# Fitting a minibinder to a Macrococcus DUF3846 protein

A tryptophan gave this site its character, offering a broad ring for packing and an NH for hydrogen bonding. It belonged to our target, a DUF3846 domain-containing protein from Macrococcus.

The target sequence: MMNKVIKIVNGNFDVMEMPKNREEKSKFIHDSINDTLGFNYFPNNIDLIVSDNWIANANNDPDAMFTVVLDTKTDTEYIFYGNGLIAGLDFEEGDTVPLTDKQLKYIEDNFIIKLINRFQLLIKMNI

The starting minibinder, 84 residues long: SDDEIRYIGERGDIPVEIKDGKAYIRTEDGEEEITELDPSKKQQLVVYTDPDEDLVVVIIIQRNSSGSYQALINVEPLSEVENL

In silico complex, binder last:
Amino acid sequence: MMNKVIKIVNGNFDVMEMPKNREEKSKFIHDSINDTLGFNYFPNNIDLIVSDNWIANANNDPDAMFTVVLDTKTDTEYIFYGNGLIAGLDFEEGDTVPLTDKQLKYIEDNFIIKLINRFQLLIKMNI
Amino acid sequence: SDDEIRYIGERGDIPVEIKDGKAYIRTEDGEEEITELDPSKKQQLVVYTDPDEDLVVVIIIQRNSSGSYQALINVEPLSEVENL
Repeated sequence: MMNKVIKIVNGNFDVMEMPKNREEKSKFIHDSINDTLGFNYFPNNIDLIVSDNWIANANNDPDAMFTVVLDTKTDTEYIFYGNGLIAGLDFEEGDTVPLTDKQLKYIEDNFIIKLINRFQLLIKMNI
Repeated sequence: SDDEIRYIGERGDIPVEIKDGKAYIRTEDGEEEITELDPSKKQQLVVYTDPDEDLVVVIIIQRNSSGSYQALINVEPLSEVENL
């Protein structure tokens, strides 16, 4: 599999192939998230793409579960509802690109991706 | 932004407002400041408790791509949450 990205659905994640063609890539990203895109930058040019509207969507779901993505090396963390896509970032061009093998190894070694409910969110905040 | 954000949950509607870089929660006596927002953070987590009302409110405050703030508001009875 070439042109790798990671898709997150309900705390589960799979490595997927992202198209290189610009129009097909844009469709792939939008279909993966199925909403307006929000971009959340992690170290090492790793980008987490989620719904830009996930808070409103979560507020309408009384049974909402949340995904936590944590880079344990840098303590960089993001919490969201719905689908996620982890990809590379070409910072100079501002473009979403496939993950390199080095970035994939970094994620495998250092990232925690887990699904939590509203009660677990309270525990996480030391309440 | 100054947009009002409302909680949709079982404990009813507990409004959170964002004004002038600060987050407020509405009580029966008016607005109470809960935190000053850090504009360098895209996502911030805030807790508000009111023991007299048996209330804990956990808020995720986030700035969207348009620069507007949104809040995810979670309300639980304080008596049901361990270690509070």

That tryptophan, W54, sat in a helix beside I55. The target also presented a strand carrying Y78 and I79, a polar patch around N40 and D52, and a largely hydrophobic helical stretch from R118 to N126.

Every structure and every change in binding here was computed, and none was measured. Each step made substitutions in the baseline, the best binder so far.

## 1. E28K+K42D+N64K

The E28K+K42D+N64K variant was predicted to be a much stronger binder than the starting design. In a binder loop, K42 had hydrogen-bonded to target F39 and N40. Aspartate instead packed against N40 and Y78 and hydrogen-bonded to Y78 and the Y41 backbone. Binder K64 settled against target D52, a complementary charge that asparagine had only grazed, while position 28 made no lasting contact. No single substitution could claim the gain, and all three entered the baseline.

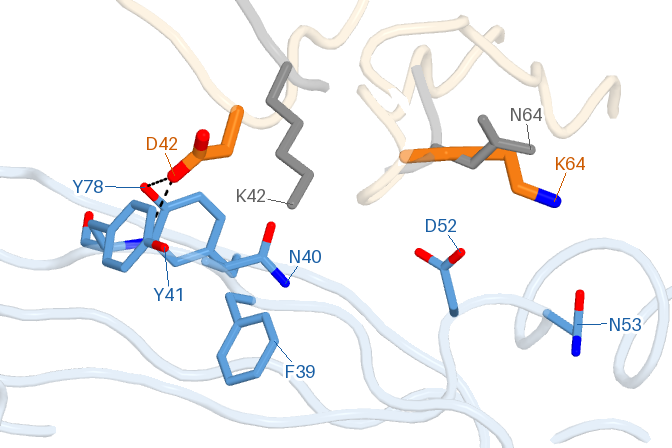
K42D and N64K near target N40, Y41, D52 and Y78, with old side chains gray, new ones orange and target residues blue. In every panel, a dashed line is a polar contact in that particular model; the text goes by what most predictions agree on, which may be fewer bonds.

## 2. D3G+V58D+L84Q

Judged against the baseline, the modelled hold of D3G+V58D+L84Q was looser. On binder strand 6, V58 had packed against target L121, L122 and M125, and aspartate lost L121. Glutamine at the binder's C-terminus kept leucine's contacts with target F119 and I123, and position 3 stayed off the interface. Polar groups on hydrophobic surface, without hydrogen-bond partners, may have been the cost.

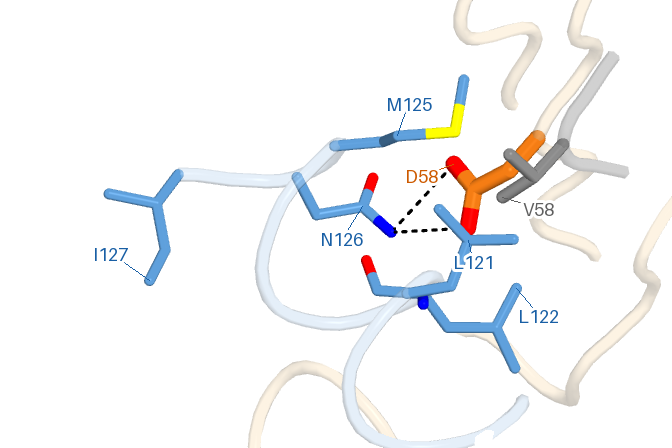
V58D beside target L121, L122, M125 and N126.

## 3. D3Y+D42S+K64A

Introducing D3Y+D42S+K64A gave no real shift in predicted binding. Binder S42 hydrogen-bonded to target N40 but gave up Y41 and Y78, alanine at 64 scarcely reached target D52, and Y3 found no partner. Apparently neither D42 nor K64 was indispensable, though new packing elsewhere, on target A56 and F66, may have compensated.

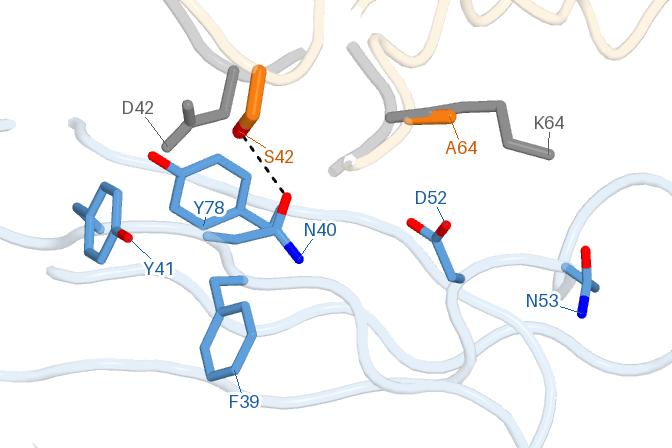
D42S and K64A near target N40, Y41, D52 and Y78.

## 4. I5V+R6E+K64N

One would have expected I5V+R6E+K64N to bind far more weakly than the baseline. On binder strand 1, position 5 made no stable contact, and glutamate at 6 lost arginine's faint touch on target N59. N64 largely let go of target D52. The effects also spread: binder D42 lost its hydrogen bonds, and binder R11 came near the like-charged target R118.

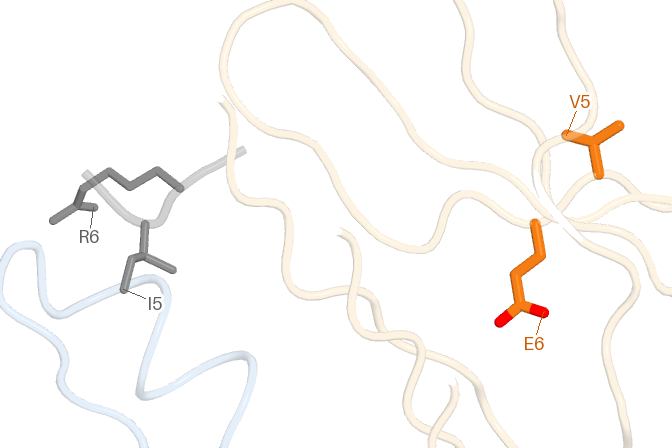
R6E and I5V, with the old binder laid onto the new pose and no target residue close enough to draw.

## 5. R6H+I60S+V81W

R6H+I60S+V81W was expected to weaken binding severely, and no reliable complex emerged. Binder I60 had nestled among target W54, I79 and L121, a hydrophobic cluster that a small, polar serine would fill poorly. Tryptophan might also have crowded target L122, where binder V81 had rested, while R6 had only brushed target N59.

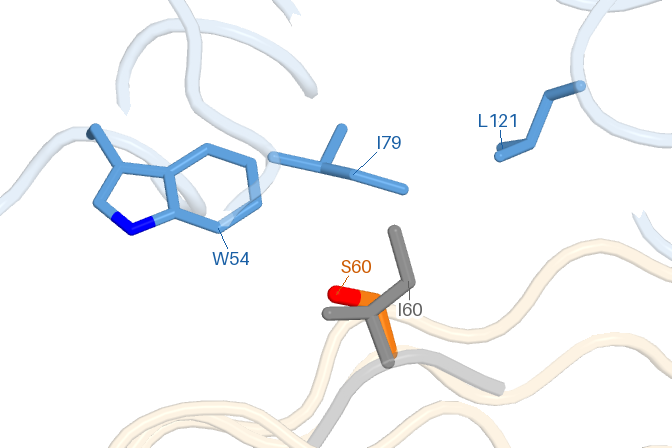
I60S near target W54, I79 and L121, with the variant laid onto the earlier design's pose.

## 6. I5K+L45Y+Q62I

Adding I5K+L45Y+Q62I made predicted binding much weaker, leaving the placement uncertain. Binder Q62 had hydrogen-bonded to target N40 and W54, which an isoleucine side chain cannot do. Tyrosine may have been too bulky for the spot that binder L45 occupied against target I79 and M125. I5 had no direct contact to lose.

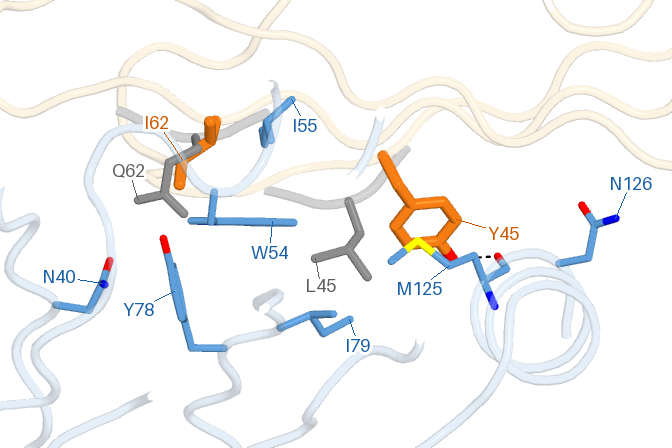
Q62I and L45Y among target N40, W54, I79 and M125.

## 7. I5E+Q70E+E76M

The I5E+Q70E+E76M variant was a far weaker binder in the model, with no trustworthy pose. On binder strand 7, Q70 had leaned on target I55, and E76 had formed a salt bridge with target R118 that methionine could not keep. A charge in place of I5 might instead have disturbed the binder's own fold.

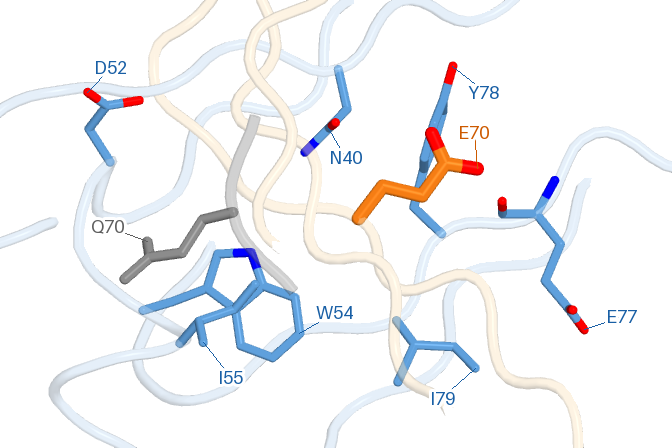
Q70E near target W54 and I55, with the variant laid onto the earlier design's pose.

## 8. D42R+V46K+K64N

The computed hold of D42R+V46K+K64N was far looser than the baseline's, and its position unresolved. Arginine replaced the binder's short hydrogen-bond acceptor at target Y41 and Y78, and K64N again removed the charge beside target D52. Binder V46 had hardly met target M125, so any harm there was probably structural.

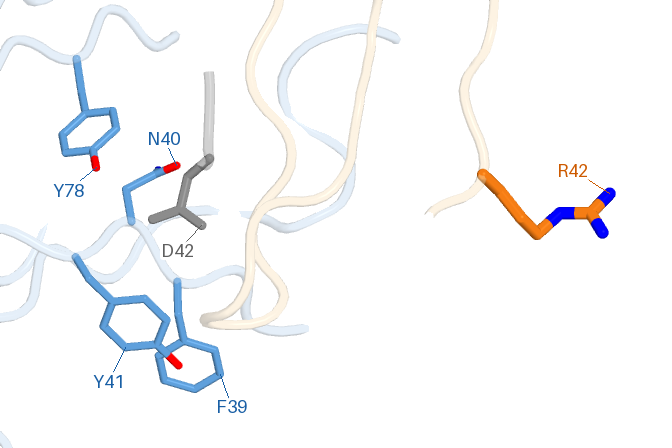
D42R near target N40, Y41 and Y78, with the variant laid onto the earlier design's pose.

## 9. E4Q+V46P+K64R

E4Q+V46P+K64R brought a steep decline in predicted binding and no dependable pose. Binder E4 had no regular partner, and arginine preserved the charge beside target D52. Proline was the natural suspect: lacking a backbone NH, it could have disrupted strand 5, which carried the binder's Q43 and L45 to target I79.

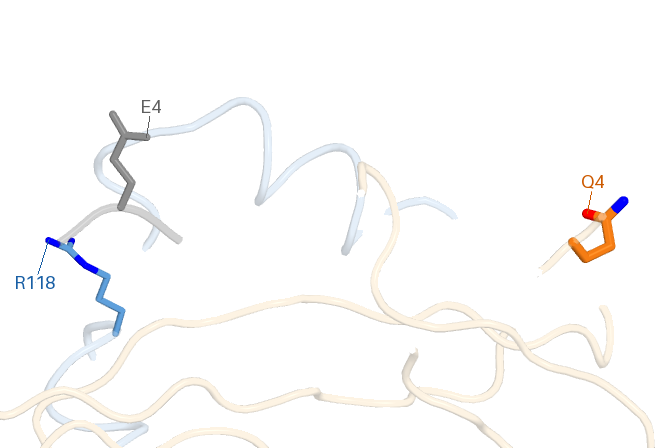
E4Q and target R118, with the variant laid onto the earlier design's pose.

## 10. L45V+V58D+N74M

One would have expected L45V+V58D+N74M to bind more tightly than the baseline. Binder V45 withdrew from target I79 and mostly from M125, but binder I60 picked up M125. Methionine at 74 reached target L121, where asparagine had only skimmed R118 and L122. And unlike in step 2, binder D58 found a hydrogen-bond partner, target N126.

Perhaps aspartate worked here because its polarity was satisfied and M74 covered the leucine it had left. All three substitutions joined the baseline.

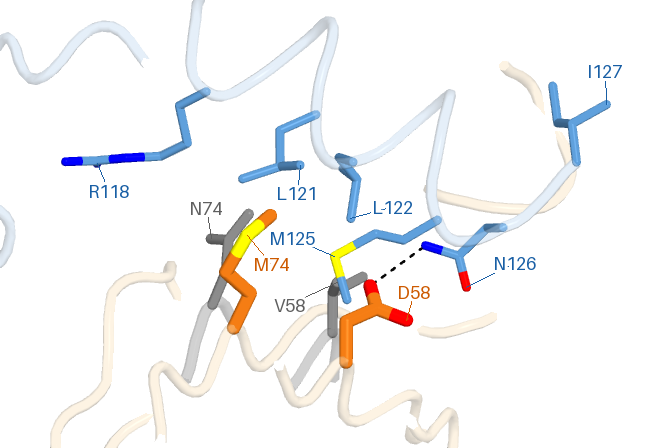
V58D and N74M along target L121, L122, M125 and N126.

## 11. V47I+Q70E+L84W

V47I+Q70E+L84W was expected to leave binding about as it was. Binder position 47 still grazed target M125 and N126, E70 still lay on target I55, and W84 kept leucine's contacts with target F119, L122 and I123. Extra bulk bought nothing evident, and Q70E looked an unlikely sole cause of the drop in step 7.

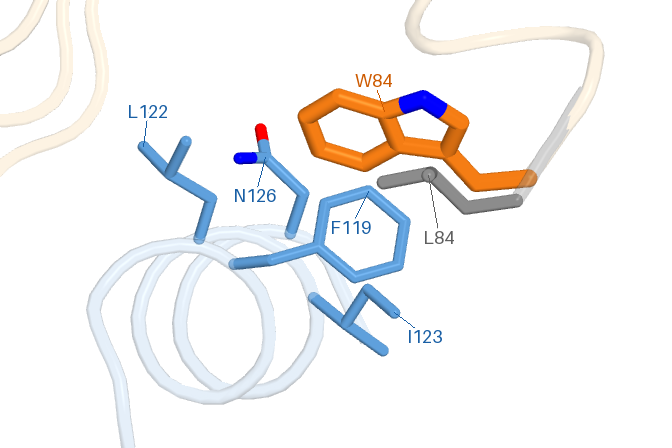
L84W against target F119, L122 and I123.

## 12. R6E+D42N+D58V

Adding R6E+D42N+D58V made modelled binding weaker. Binder R6 had by now packed on target N59, and glutamate lost that contact. Binder N42 traded target N40, Y41 and Y78 for a hydrogen bond to the F39 backbone. Valine at 58 regained target L122 but forfeited the bond to N126, so several losses coincided.

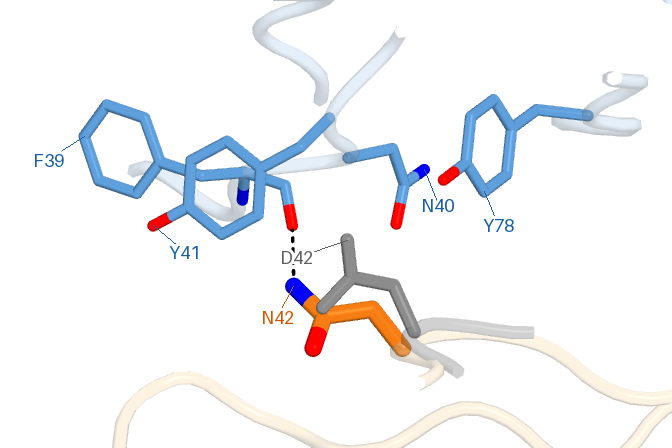
D42N near target F39, N40, Y41 and Y78.

## 13. I8V+I60T+K64R

The I8V+I60T+K64R variant was predicted to be a weaker binder than the baseline. Binder position 8 moved from target R118 to N59. Threonine at 60 kept target W54 but lost I79 and M125, and binder D58 lost its bond to target N126. Binder R64 gained a salt bridge to target D52 and a hydrogen bond to N53, apparently too little to repay the losses.

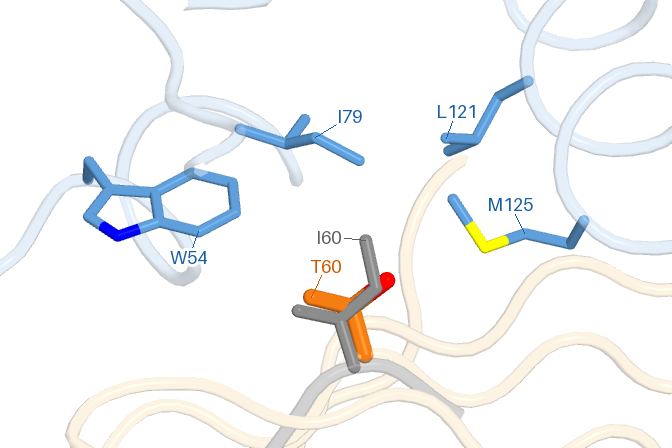
I60T among target W54, I79, L121 and M125.

## 14. R6E+V45I+A71L

Against the baseline, the predicted hold of R6E+V45I+A71L was much looser. Binder E6 again lost target N59, and the binder's C-terminal residues lost some packing on target L122 and N126. Yet I45 regained target I79 and M125, and position 71 still just brushed target I55. The contacts did not explain so large a fall.

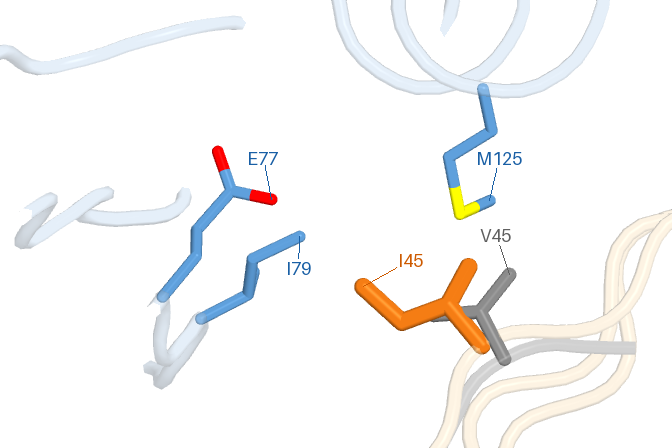
V45I beside target E77, I79 and M125.

## 15. D42K+Q70D+L72F

Introducing D42K+Q70D+L72F produced essentially no shift in computed binding. Binder K42 returned to the target's F39 backbone, and D70 stayed on target I55. Phenylalanine at 72 left target W54, kept I55 and F66, and added A58 and N59. That broader packing may have offset the hydrogen bonds lost at 42.

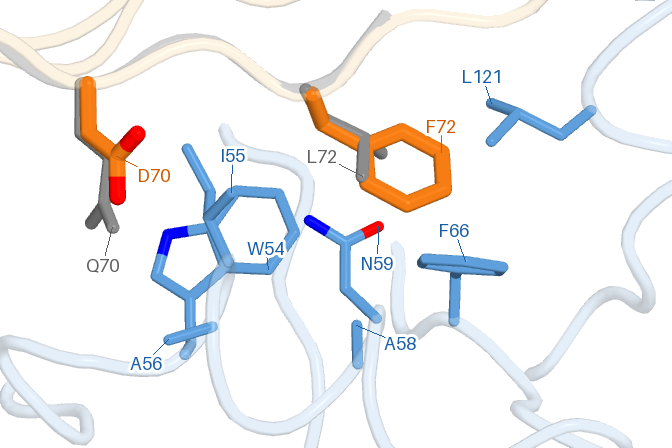
L72F and Q70D near target W54, I55, N59 and F66.

## 16. Y7I+Q43L+D58V

One would have expected Y7I+Q43L+D58V to bind far more weakly, and the model could not place it with confidence. Binder Q43 had packed on target Y78 and I79 and hydrogen-bonded to the I79 backbone, a polar role that leucine seemed ill suited to. Valine could not keep D58's bond to target N126, while binder Y7 had been marginal at target N59.

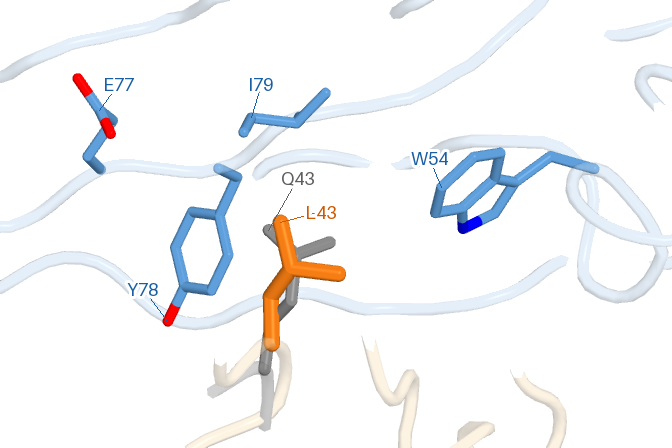
Q43L near target Y78 and I79, with the variant laid onto the earlier design's pose.

## 17. D58G+I59A+L72V

D58G+I59A+L72V was expected to weaken binding. Glycine at 58 lost the bond to target N126 and most of its packing on M125. Binder position 59 remained peripheral, and V72 still met target W54, I55 and F66. Farther away, binder D42 lost its hydrogen bonds, suggesting that trimming these side chains had altered the overall fit.

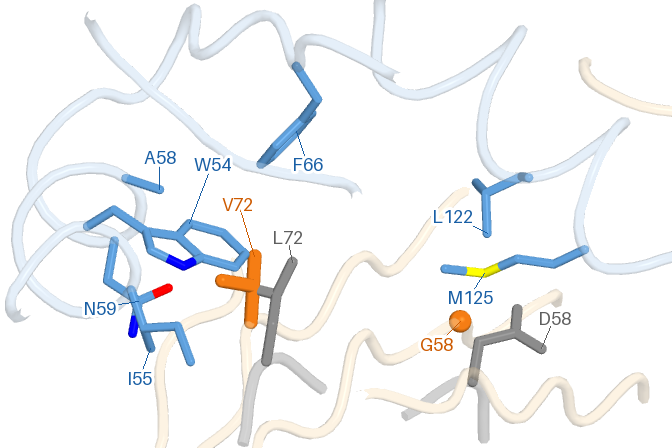
L72V and D58G with target W54, I55, F66, L122 and M125.

## 18. E4D+D42K+Q43L

Adding E4D+D42K+Q43L made predicted binding far weaker, with no convincing pose. Binder E4 had been off the interface, whereas D42 and Q43 had together gripped target Y41, Y78 and I79. Because D42K had been tolerated in step 15, suspicion fell on Q43L, though it was never tested alone.

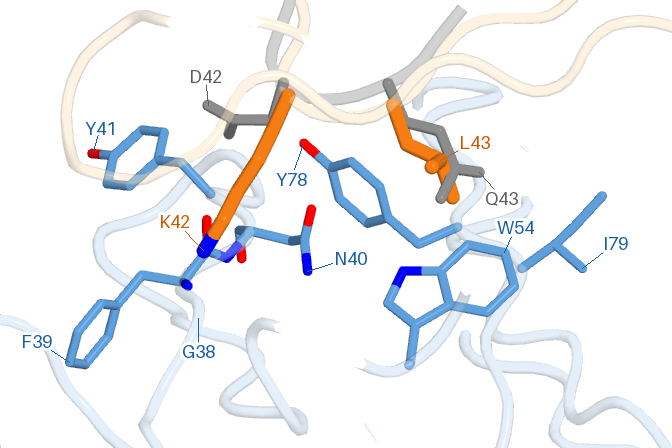
Q43L and D42K near target N40, Y41, Y78 and I79, with the variant laid onto the earlier design's pose.

## 19. R6Q+D42N+E76I

The R6Q+D42N+E76I variant was much the same as the baseline in predicted binding. Binder Q6 hydrogen-bonded to target N59 and packed on I55 and A56, while I76 lost most of glutamate's contact with target L122. This time binder N42 kept all of aspartate's contacts, suggesting that they did not require a charge.

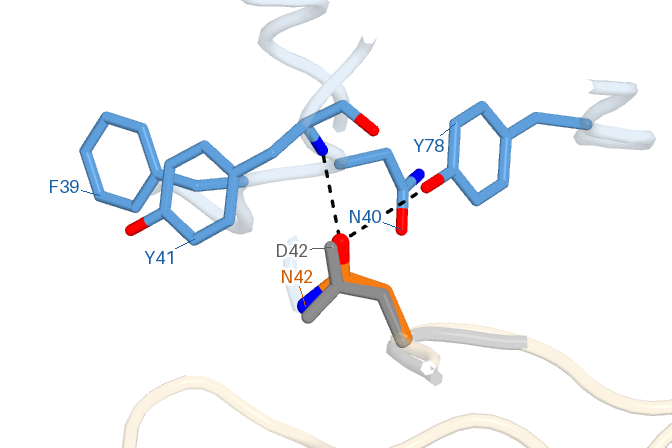
D42N beside target N40, Y41 and Y78.

## What this target wanted

The best design came from step 10. It carried E28K+K42D+N64K and L45V+V58D+N74M, and was predicted to bind far better than the start.

Its sequence: SDDEIRYIGERGDIPVEIKDGKAYIRTKDGEEEITELDPSKDQQVVVYTDPDEDLVVDIIIQRKSSGSYQALIMVEPLSEVENL

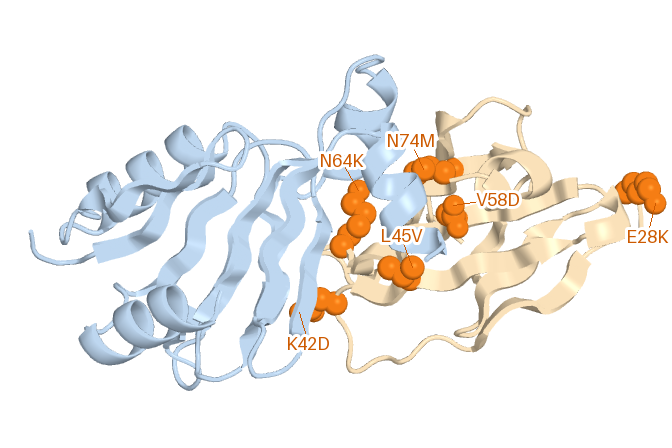
The final complex, with the target pale blue, the binder pale orange and side chains that differ from the start as orange spheres.

The predictions favored a hydrophobic center: binder I60 against target W54, I79 and M125, L72 or phenylalanine on target I55 and F66, and M74 on target L121. Binder V81 and L84 extended this packing around target L122.

Around that center, they favored polar side chains with partners: binder Q43 at the target's I79 backbone, Q62 at target N40 and W54, S65 at target D52, and D58 where it could reach target N126. Binder D42 and K64 suited target Y78 and D52 respectively, though both positions tolerated some alternatives.

They disfavored variants with a small polar residue at binder position 60, a hydrophobic one at 43 or 62, glutamate at 6, a return to asparagine at 64, or changes at 5 and 46. Since substitutions always came in groups, each of these preferences remained an inference.